# Replacements in a nanobody against Jg10024 protein from Pararge aegeria

Target sequence: MTVGTSYNTRLIWQEKSNYMAIPFKKRVKEVFYSDPAQQTIRGVIARDLDHSEGSASITAGGVGSSFVNIRLKSARGHSLNYQIEIYV

Starting nanobody, numbered sequentially along the chain: QVQLQESGGGLVQAGGSLRLSCAASGNISSIAMMGWYRQAPGKERELVASIFSGVVTNYADSVKGRFTISRDNAKNTVYLQMNSLKPEDTAVYYCAAIPRGQAIQDPSRPSLYKYWGQGTQVTVSS

Modelled complex:
């Protein structure tokens, strides 16, 4: 998932979200970030490090806001392994 | 520094309602998430509800549909409206807050919360 731009921006935050598979279940996790200086987010990237059939979506905030909530879903019975990057 | 003060606890009969308030003071612009925890006698603290940036809410399964978290930005106050109360809701309820600048991947982890209130007792009689 890529929303906004990383061009002419600054990477202010980067984190991994990694969760083991549970048999027969999708993993659904949320990641919340709020910028301590309240800078306006210009880019959000969620990289699926396993190149899986999982998905990432912004459920609140994001580009134009100083915060973001990202929902990550795995395919059923698969792990979640994402790298999240925030650009301002 | 952020200070949190709970109010609104008390004794209520099963099926009744209460509204808890958590007033925040101090450097409140540094807060990313606020939540309500409860602790019954002999049990661990558990997250009841949380609100991120005043808009994104999350609830424990045991209270979904009965409890509502909300924020009054003008008063810097977070509310927990508790409806259809049951005896198992009896606990000390704590307001807690997470500062900005860190990723929050599991808001139910008490170690993420830097600021805690003193607690307010809620007792639900059968």
């Amino acid at each position: 998932m890529t929303v906004g731009t990383s061009y002419n921006t600054r990477l202010i935050w980067q984190e991994k979200s990694n969760y083991m598979a549970i048999p027969f279940k999708k993993r659904v996790k949320e990641v919340f970030y709020s910028d301590p200086a309240q800078q306006t987010i210009r880019g959000v990237i969620a990289r699926d490090l396993d190149h899986s059939e999982g998905s990432a979506s912004i459920t609140a905030g994001g580009v134009g806001s100083s915060f973001v909530n990202i929902r990550l879903k795995s395919a059923r019975g698969h792990s979640l392994n994402y790298q999240i990057e925030i650009y301002v | 520094q952020v200070q949190l003060q709970e109010s609104g606890g008390g004794l209520v009969q099963a099926g009744g309602s209460l509204r808890l308030s958590c007033a925040a003071s101090g450097n409140i612009s540094s807060i990313a998430m606020m939540g309500w925890y409860r602790q019954a006698p002999g049990k661990e603290r558990e997250l009841v509800a949380s609100i991120f940036s005043g808009v994104v809410t999350n609830y424990a399964d045991s209270v979904k549909g009965r409890f509502t978290i909300s924020r009054d930005n003008a008063k810097n106050t977070v509310y927990l409206q508790m409806n259809s109360l049951k005896p198992e809701d009896t606990a000390v309820y704590y307001c807690a807050a997470i500062p900005r600048g860190q990723a929050i991947q599991d808001p139910s982890r008490p170690s993420l919360y830097k600021y805690w209130g003193q607690g307010t007792q809620v007792t639900v009689s059968s």

All structures and binding outcomes here are computed predictions, and none comes from an assay.

1. Q: How does the starting nanobody respond to Ile104Val and Gln105Pro together in its CDR3 loop?

A: The pair is predicted to impair binding, and the starting design stays as the incumbent, the best so far. In the incumbent, Ile104 lies against target Phe32 and forms a backbone-to-backbone hydrogen bond with it. Gln105 hydrogen-bonds to the target's Ser17, Tyr19 and Lys16 backbone, and rests on Ser17 and Val31. The candidate has no reliable modelled pose. Proline cannot make glutamine's side-chain bonds and valine offers less surface than isoleucine, so either replacement could be responsible.

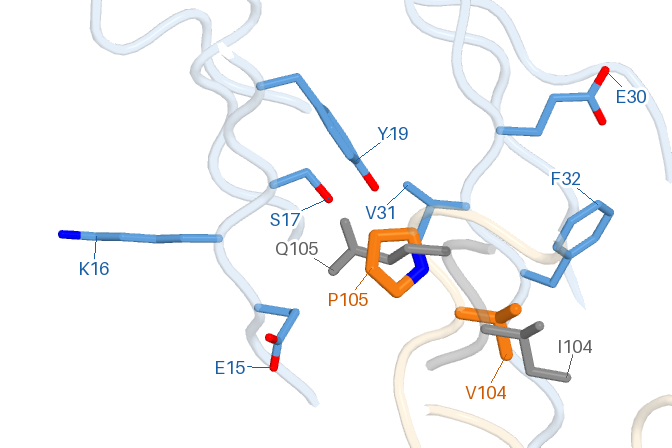
Ile104Val and Gln105Pro near target Lys16, Ser17, Tyr19, Val31 and Phe32, with old side chains in gray, new ones in orange and target residues in blue. In every panel, a dashed line is a polar contact in that particular model; a bond that most other predictions lack is treated as absent in the text.

2. Q: What does Arg100Leu do in CDR3?

A: This candidate ranks lower and is set aside. Arg100 hydrogen-bonds to target Ser34 and lies along Ser34, Asp35, Pro36 and Gln38, where a strand runs into a loop. With leucine, the nanobody cannot be placed with confidence. A shorter, nonpolar side chain is probably a poor match for this mostly polar stretch.

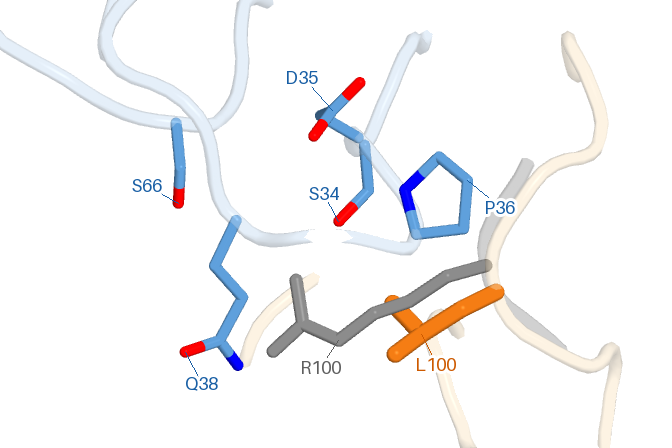
Arg100Leu beside target Ser34, Asp35, Pro36, Gln38 and Ser66.

3. Q: What follows from combining Arg100Gly with Ile104Leu?

A: The modelled interaction gets weaker, so the incumbent stands. No dependable pose emerges. Glycine removes the side chain that covered target Ser34, Asp35, Pro36 and Gln38, while leucine moves the branch point of the residue against target Phe32. Their effects cannot be separated here.

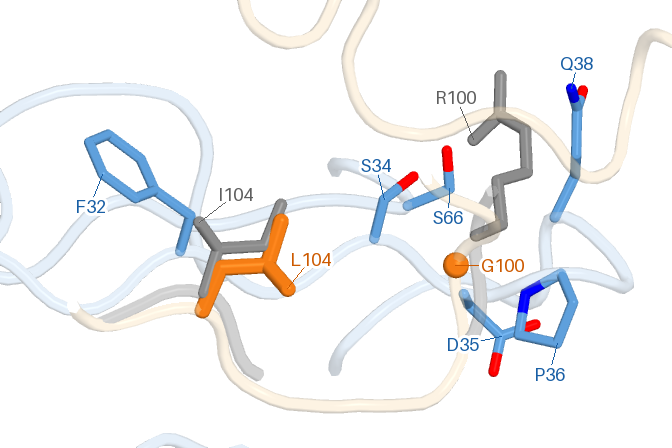
Arg100Gly and Ile104Leu with target Phe32, Ser34, Asp35, Pro36 and Gln38.

4. Q: How does Gln102Trp, also in CDR3, compare with the incumbent?

A: It is a poorer predicted binder and is dropped. Gln102 only grazes target Phe32 and Tyr33, so it has little direct contact to lose, and the candidate's pose is too uncertain to read. The contacts do not explain the result, though a bulky indole ring might crowd the loop.

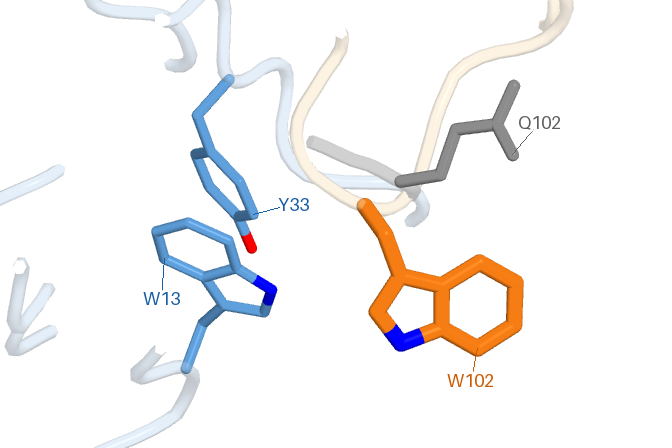
Gln102Trp near target Trp13 and Tyr33.

5. Q: What is the effect of Ser53His in the CDR2 loop?

A: The replacement is predicted to improve binding, and this candidate becomes the incumbent. Ser53 rested only on target Phe67. Histidine keeps that contact and also reaches target Ser34, touching it and forming a hydrogen bond. A polar aromatic ring plausibly suits a site between a phenyl ring and a hydroxyl group. Nearby, binder Phe52 gains contact with target Asn69, binder Thr57 meets target Phe32 as binder Val56 leaves it, and binder Arg100 gains a hydrogen bond to the backbone of target Asp35.

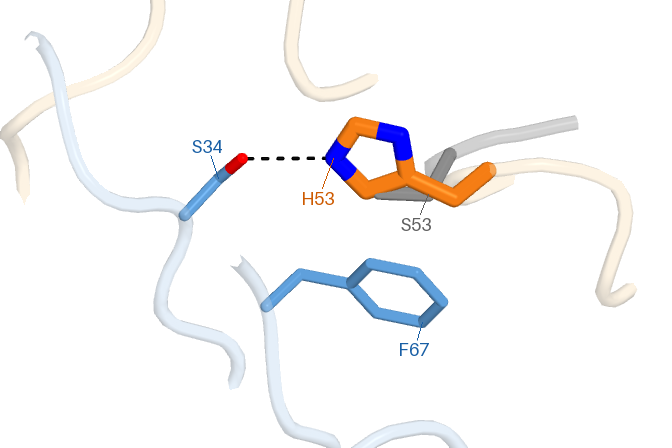
Ser53His beside target Ser34 and Phe67.

6. Q: With His53 in place, what does Ala103Gly do in CDR3?

A: The modelled interaction gets much stronger, and Gly103 joins His53 in the new incumbent. Ala103 sat against target Trp13 and Glu15, whereas glycine only brushes those residues, Phe32 and Tyr33. Direct contact shrinks, so added packing at this position cannot explain the gain. Glycine may let the loop adopt a more comfortable backbone shape, or the methyl group may have been in the way.

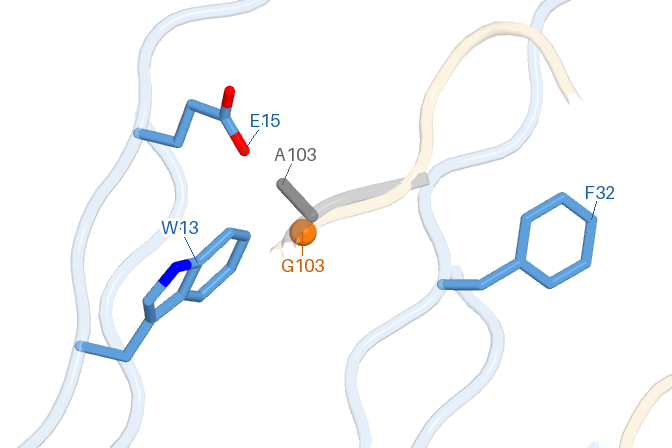
Ala103Gly near target Trp13, Glu15 and Phe32.

7. Q: How does Arg100Leu fare alongside His53 and Gly103?

A: The candidate ranks far lower, and arginine stays. In this incumbent, Arg100 lies along target Ser34, Asp35, Pro36 and Gln38 and hydrogen-bonds to the Asp35 backbone and to Ser66. Leucine touches only Ser34 and Pro36, and those bonds disappear. This supports the inference from candidate 2 that the position needs both reach and a polar tip.

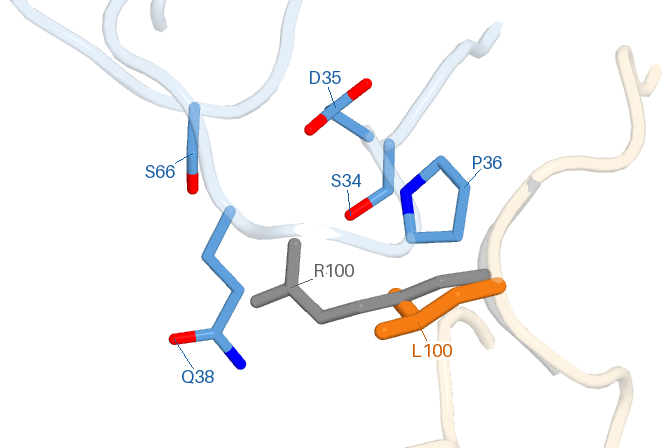
Arg100Leu among target Ser34, Asp35, Pro36, Gln38 and Ser66.

8. Q: And what of Arg100His at the same position?

A: Predicted binding is greatly impaired, and the incumbent is unchanged. Histidine hydrogen-bonds to target Ser34 and touches Ser34, Asp35 and Pro36. It misses Gln38 and lacks arginine's bonds to the Asp35 backbone and Ser66. Polarity alone therefore seems insufficient. Arginine's length probably matters, and its positive charge may also suit the neighborhood of Asp35.

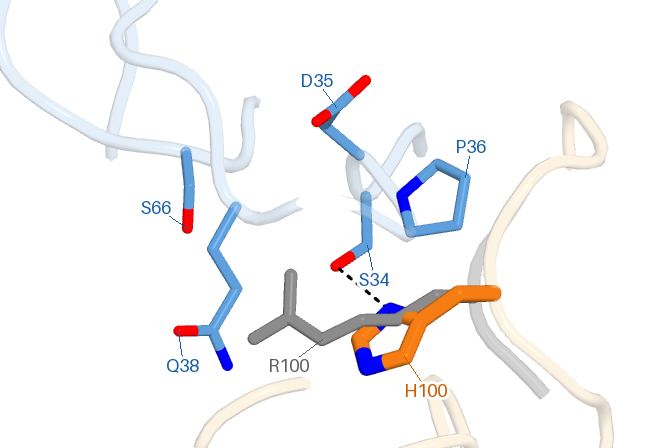
Arg100His among target Ser34, Asp35, Pro36, Gln38 and Ser66.

9. Q: What happens when Met34Val in CDR1 is paired with Gln102Ile in CDR3?

A: The result is a better predicted binder, and both replacements pass into the new incumbent. Binder position 34 has no consistent contact with the target as either methionine or valine. Ile102, like the glutamine before it, only skims target Phe32 and Tyr33. The contacts leave the gain unexplained. An effect on the nanobody's own packing or loop shape is possible, and neither replacement can be credited alone.

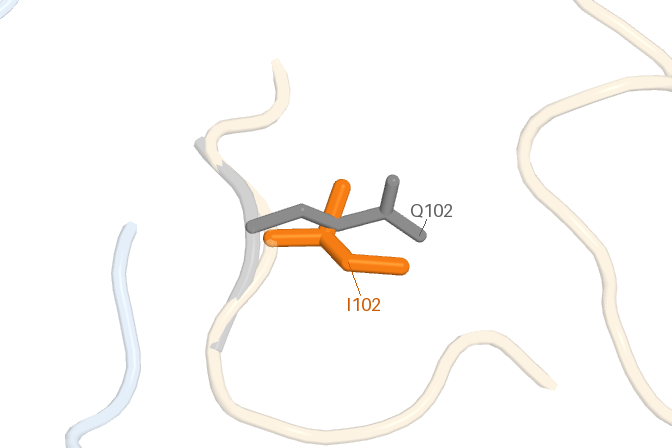
Gln102Ile, with no target residue close enough to be drawn.

10. Q: Where does a candidate with Arg100Thr and Gly103Phe stand?

A: It ranks lower than the incumbent and is not kept. Threonine touches only target Ser34 and Pro36, giving up Gln38, Asp35 and the hydrogen bond to Ser66. Phenylalanine fills space that glycine left open, settling against target Trp13, Glu15, Val31 and Ile84. Binder Phe52 gains contact with target Ser34, while binder Gln105 loses its bond to target Tyr19. The new aromatic packing does not bring a net gain, but the cost cannot be divided between the replacements.

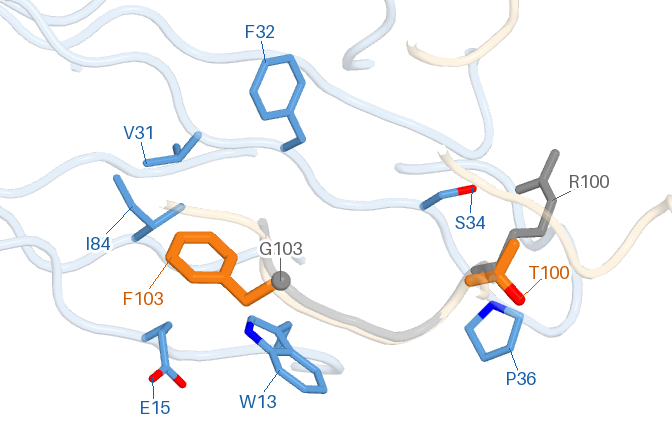
Arg100Thr and Gly103Phe with target Trp13, Glu15, Val31, Ser34, Pro36 and Ile84.

11. Q: What does Ile104Lys do to the CDR3 interface?

A: The modelled interaction becomes much weaker, so isoleucine is retained. Ile104 has both side-chain contact and a backbone hydrogen bond with target Phe32. Lysine loses both and only grazes target Glu30 and Phe32. Binder Val56 also comes off Phe32, although binder Phe52 and Arg100 pick up a contact and a hydrogen bond, respectively, with target Ser34. A branched hydrophobic side chain probably holds the backbone against this strand in a way that flexible, charged lysine does not.

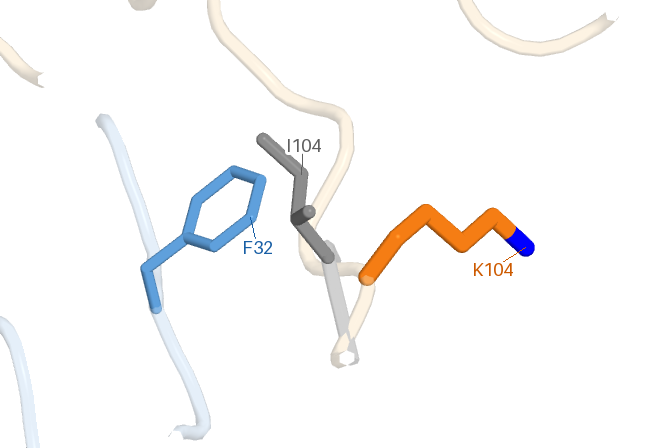
Ile104Lys beside target Phe32.

12. Q: What comes of making Gly101Ser and Gly103Phe together in CDR3?

A: This candidate is a far poorer predicted binder, and both glycines stay. Ser101 preserves the backbone hydrogen bond that Gly101 makes with target Ser34, and Phe103 rests on target Trp13, Glu15 and Val31. On the binder, Ile102 now meets target Trp13, Phe52 trades target Val68 for Ser34, and Arg100 bonds to that serine. Binder Gln105, however, loses its bond to the target's Lys16 backbone and its close fit against Ser17. The added bulk may shift the loop, though this candidate does not isolate either replacement.

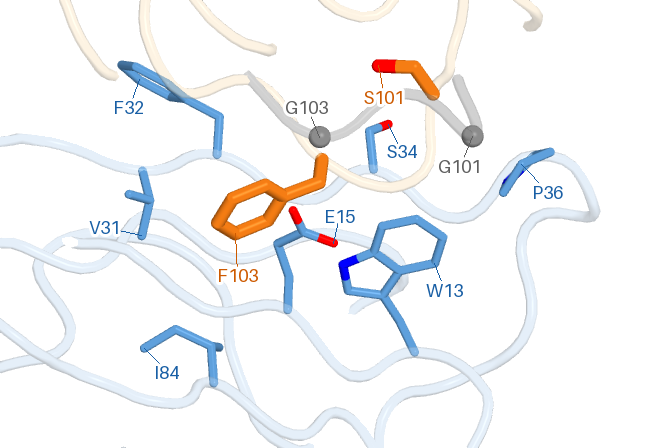
Gly101Ser and Gly103Phe with target Trp13, Glu15, Val31, Phe32, Ser34 and Pro36.

13. Q: How does the incumbent respond to His53Ser, which restores the original CDR2 residue?

A: The reversal is predicted to impair binding, and His53 remains. Serine keeps the contact with target Phe67 but loses both the contact and the hydrogen bond with target Ser34. Binder Phe52 shifts from target Val68 and Asn69 toward Tyr33 and Ser34, and binder Arg100 exchanges its bond to the target's Asp35 backbone for one to Ser34. Together with candidate 5, this suggests that histidine helps both through its own contacts and by positioning the residues around it.

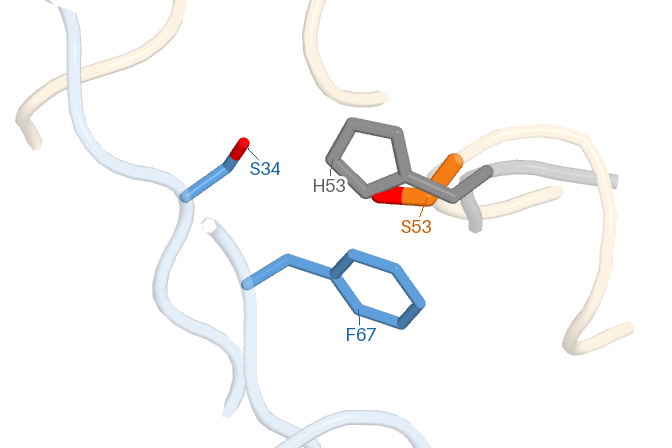
His53Ser beside target Ser34 and Phe67.

14. Q: What is the outcome of Gln105Glu in CDR3?

A: The candidate ranks lower, leaving glutamine in place. In the incumbent, Gln105 hydrogen-bonds to the target's Glu15, Ser17, Tyr19 and Lys16 backbone. Glutamate keeps the bonds to Ser17 and Tyr19 and the contact with target Val31, but loses the other bonds and the close fit against Ser17. Binder Phe52 also leaves target Asn69. The likely cause is that glutamine's amide can donate hydrogen bonds, whereas a carboxylate only accepts them and brings negative charge close to Glu15.

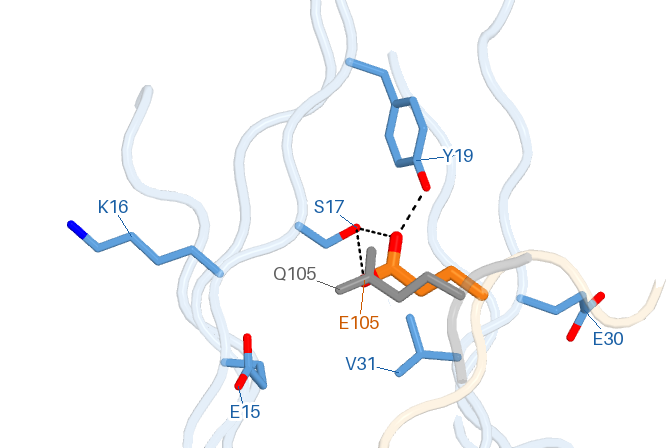
Gln105Glu among target Glu15, Lys16, Ser17, Tyr19 and Val31.

15. Q: How does Gly101Pro affect the design?

A: The modelled interaction is far weaker, and the candidate is discarded. Gly101 pairs its backbone with that of target Ser34, while the proline version has no trustworthy pose. Proline lacks a backbone NH and sharply restricts the chain's shape, and either property could disrupt that pairing.

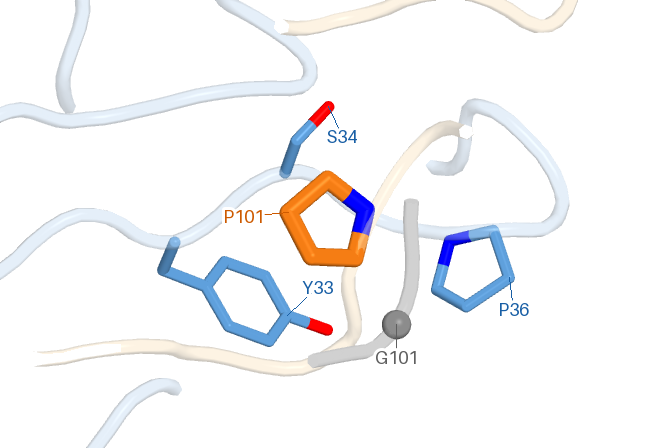
Gly101Pro near target Tyr33, Ser34 and Pro36.

16. Q: What does Gly101Ala do at the same position?

A: It is predicted to impair binding severely, and the incumbent holds. The backbone bond to target Ser34 survives. Binder Phe52 gains a contact and Arg100 a hydrogen bond with that serine, and binder Ile102 reaches target Trp13. Meanwhile, binder Val56 loses contact with target Phe32, and binder Gln105 no longer fits closely against target Ser17. Much of this pattern also appeared with Ser101 in candidate 12. Since a methyl group is enough to produce it, the position probably needs glycine's small size or backbone freedom.

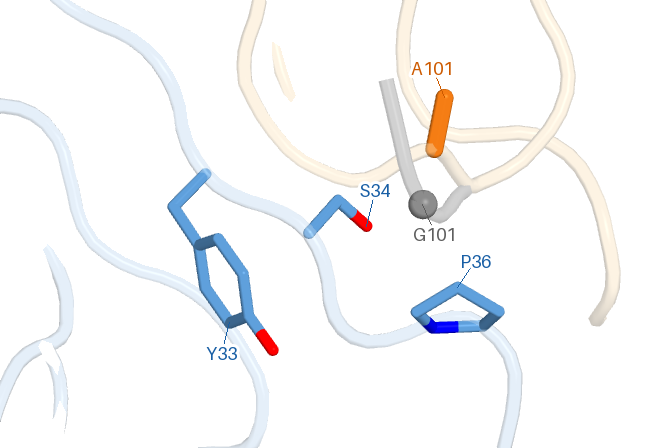
Gly101Ala near target Tyr33, Ser34 and Pro36.

The best design overall is candidate 9, which carries Met34Val, Ser53His, Gln102Ile and Ala103Gly. It is a far better predicted binder than the starting nanobody, and its modelled interface is moderately confident.

Final sequence: QVQLQESGGGLVQAGGSLRLSCAASGNISSIAMVGWYRQAPGKERELVASIFHGVVTNYADSVKGRFTISRDNAKNTVYLQMNSLKPEDTAVYYCAAIPRGIGIQDPSRPSLYKYWGQGTQVTVSS

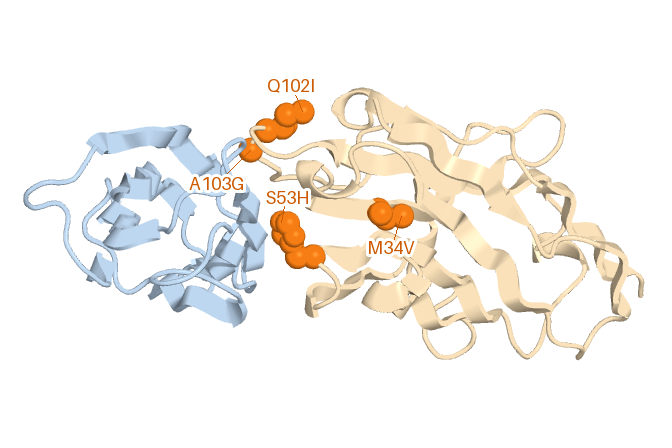
The whole final complex, with the target in pale blue, the nanobody in pale orange and the side chains that differ from the start as orange spheres.

Against this target, the predictions favor a CDR3 that pairs its backbone with the strand carrying target Phe32 and Ser34, through binder Ile104 and Gly101. Position 104 suits a branched hydrophobic side chain, and position 101 suits glycine. On either side, long, positively charged Arg100 reaches the target's Asp35 backbone and Ser66, and the neutral amide of Gln105 bonds to the target's Glu15, Lys16 backbone, Ser17 and Tyr19. In CDR2, the polar ring of His53 bridges target Ser34 and Phe67. Binder Met33, Phe52, Val55 and Val56 supply hydrophobic contact around target Phe32 and Phe67, although none of them was varied. Glycine is strongly favored over alanine at binder position 103, while Val34 and Ile102 are supported only as a pair.

The predictions argue against shorter side chains at binder position 100, any side chain at 101, tryptophan at 102, lysine at 104, glutamate at 105 and serine at 53. Phenylalanine at 103 adds contact, but it appears only in lower-ranked candidates that also carry another replacement.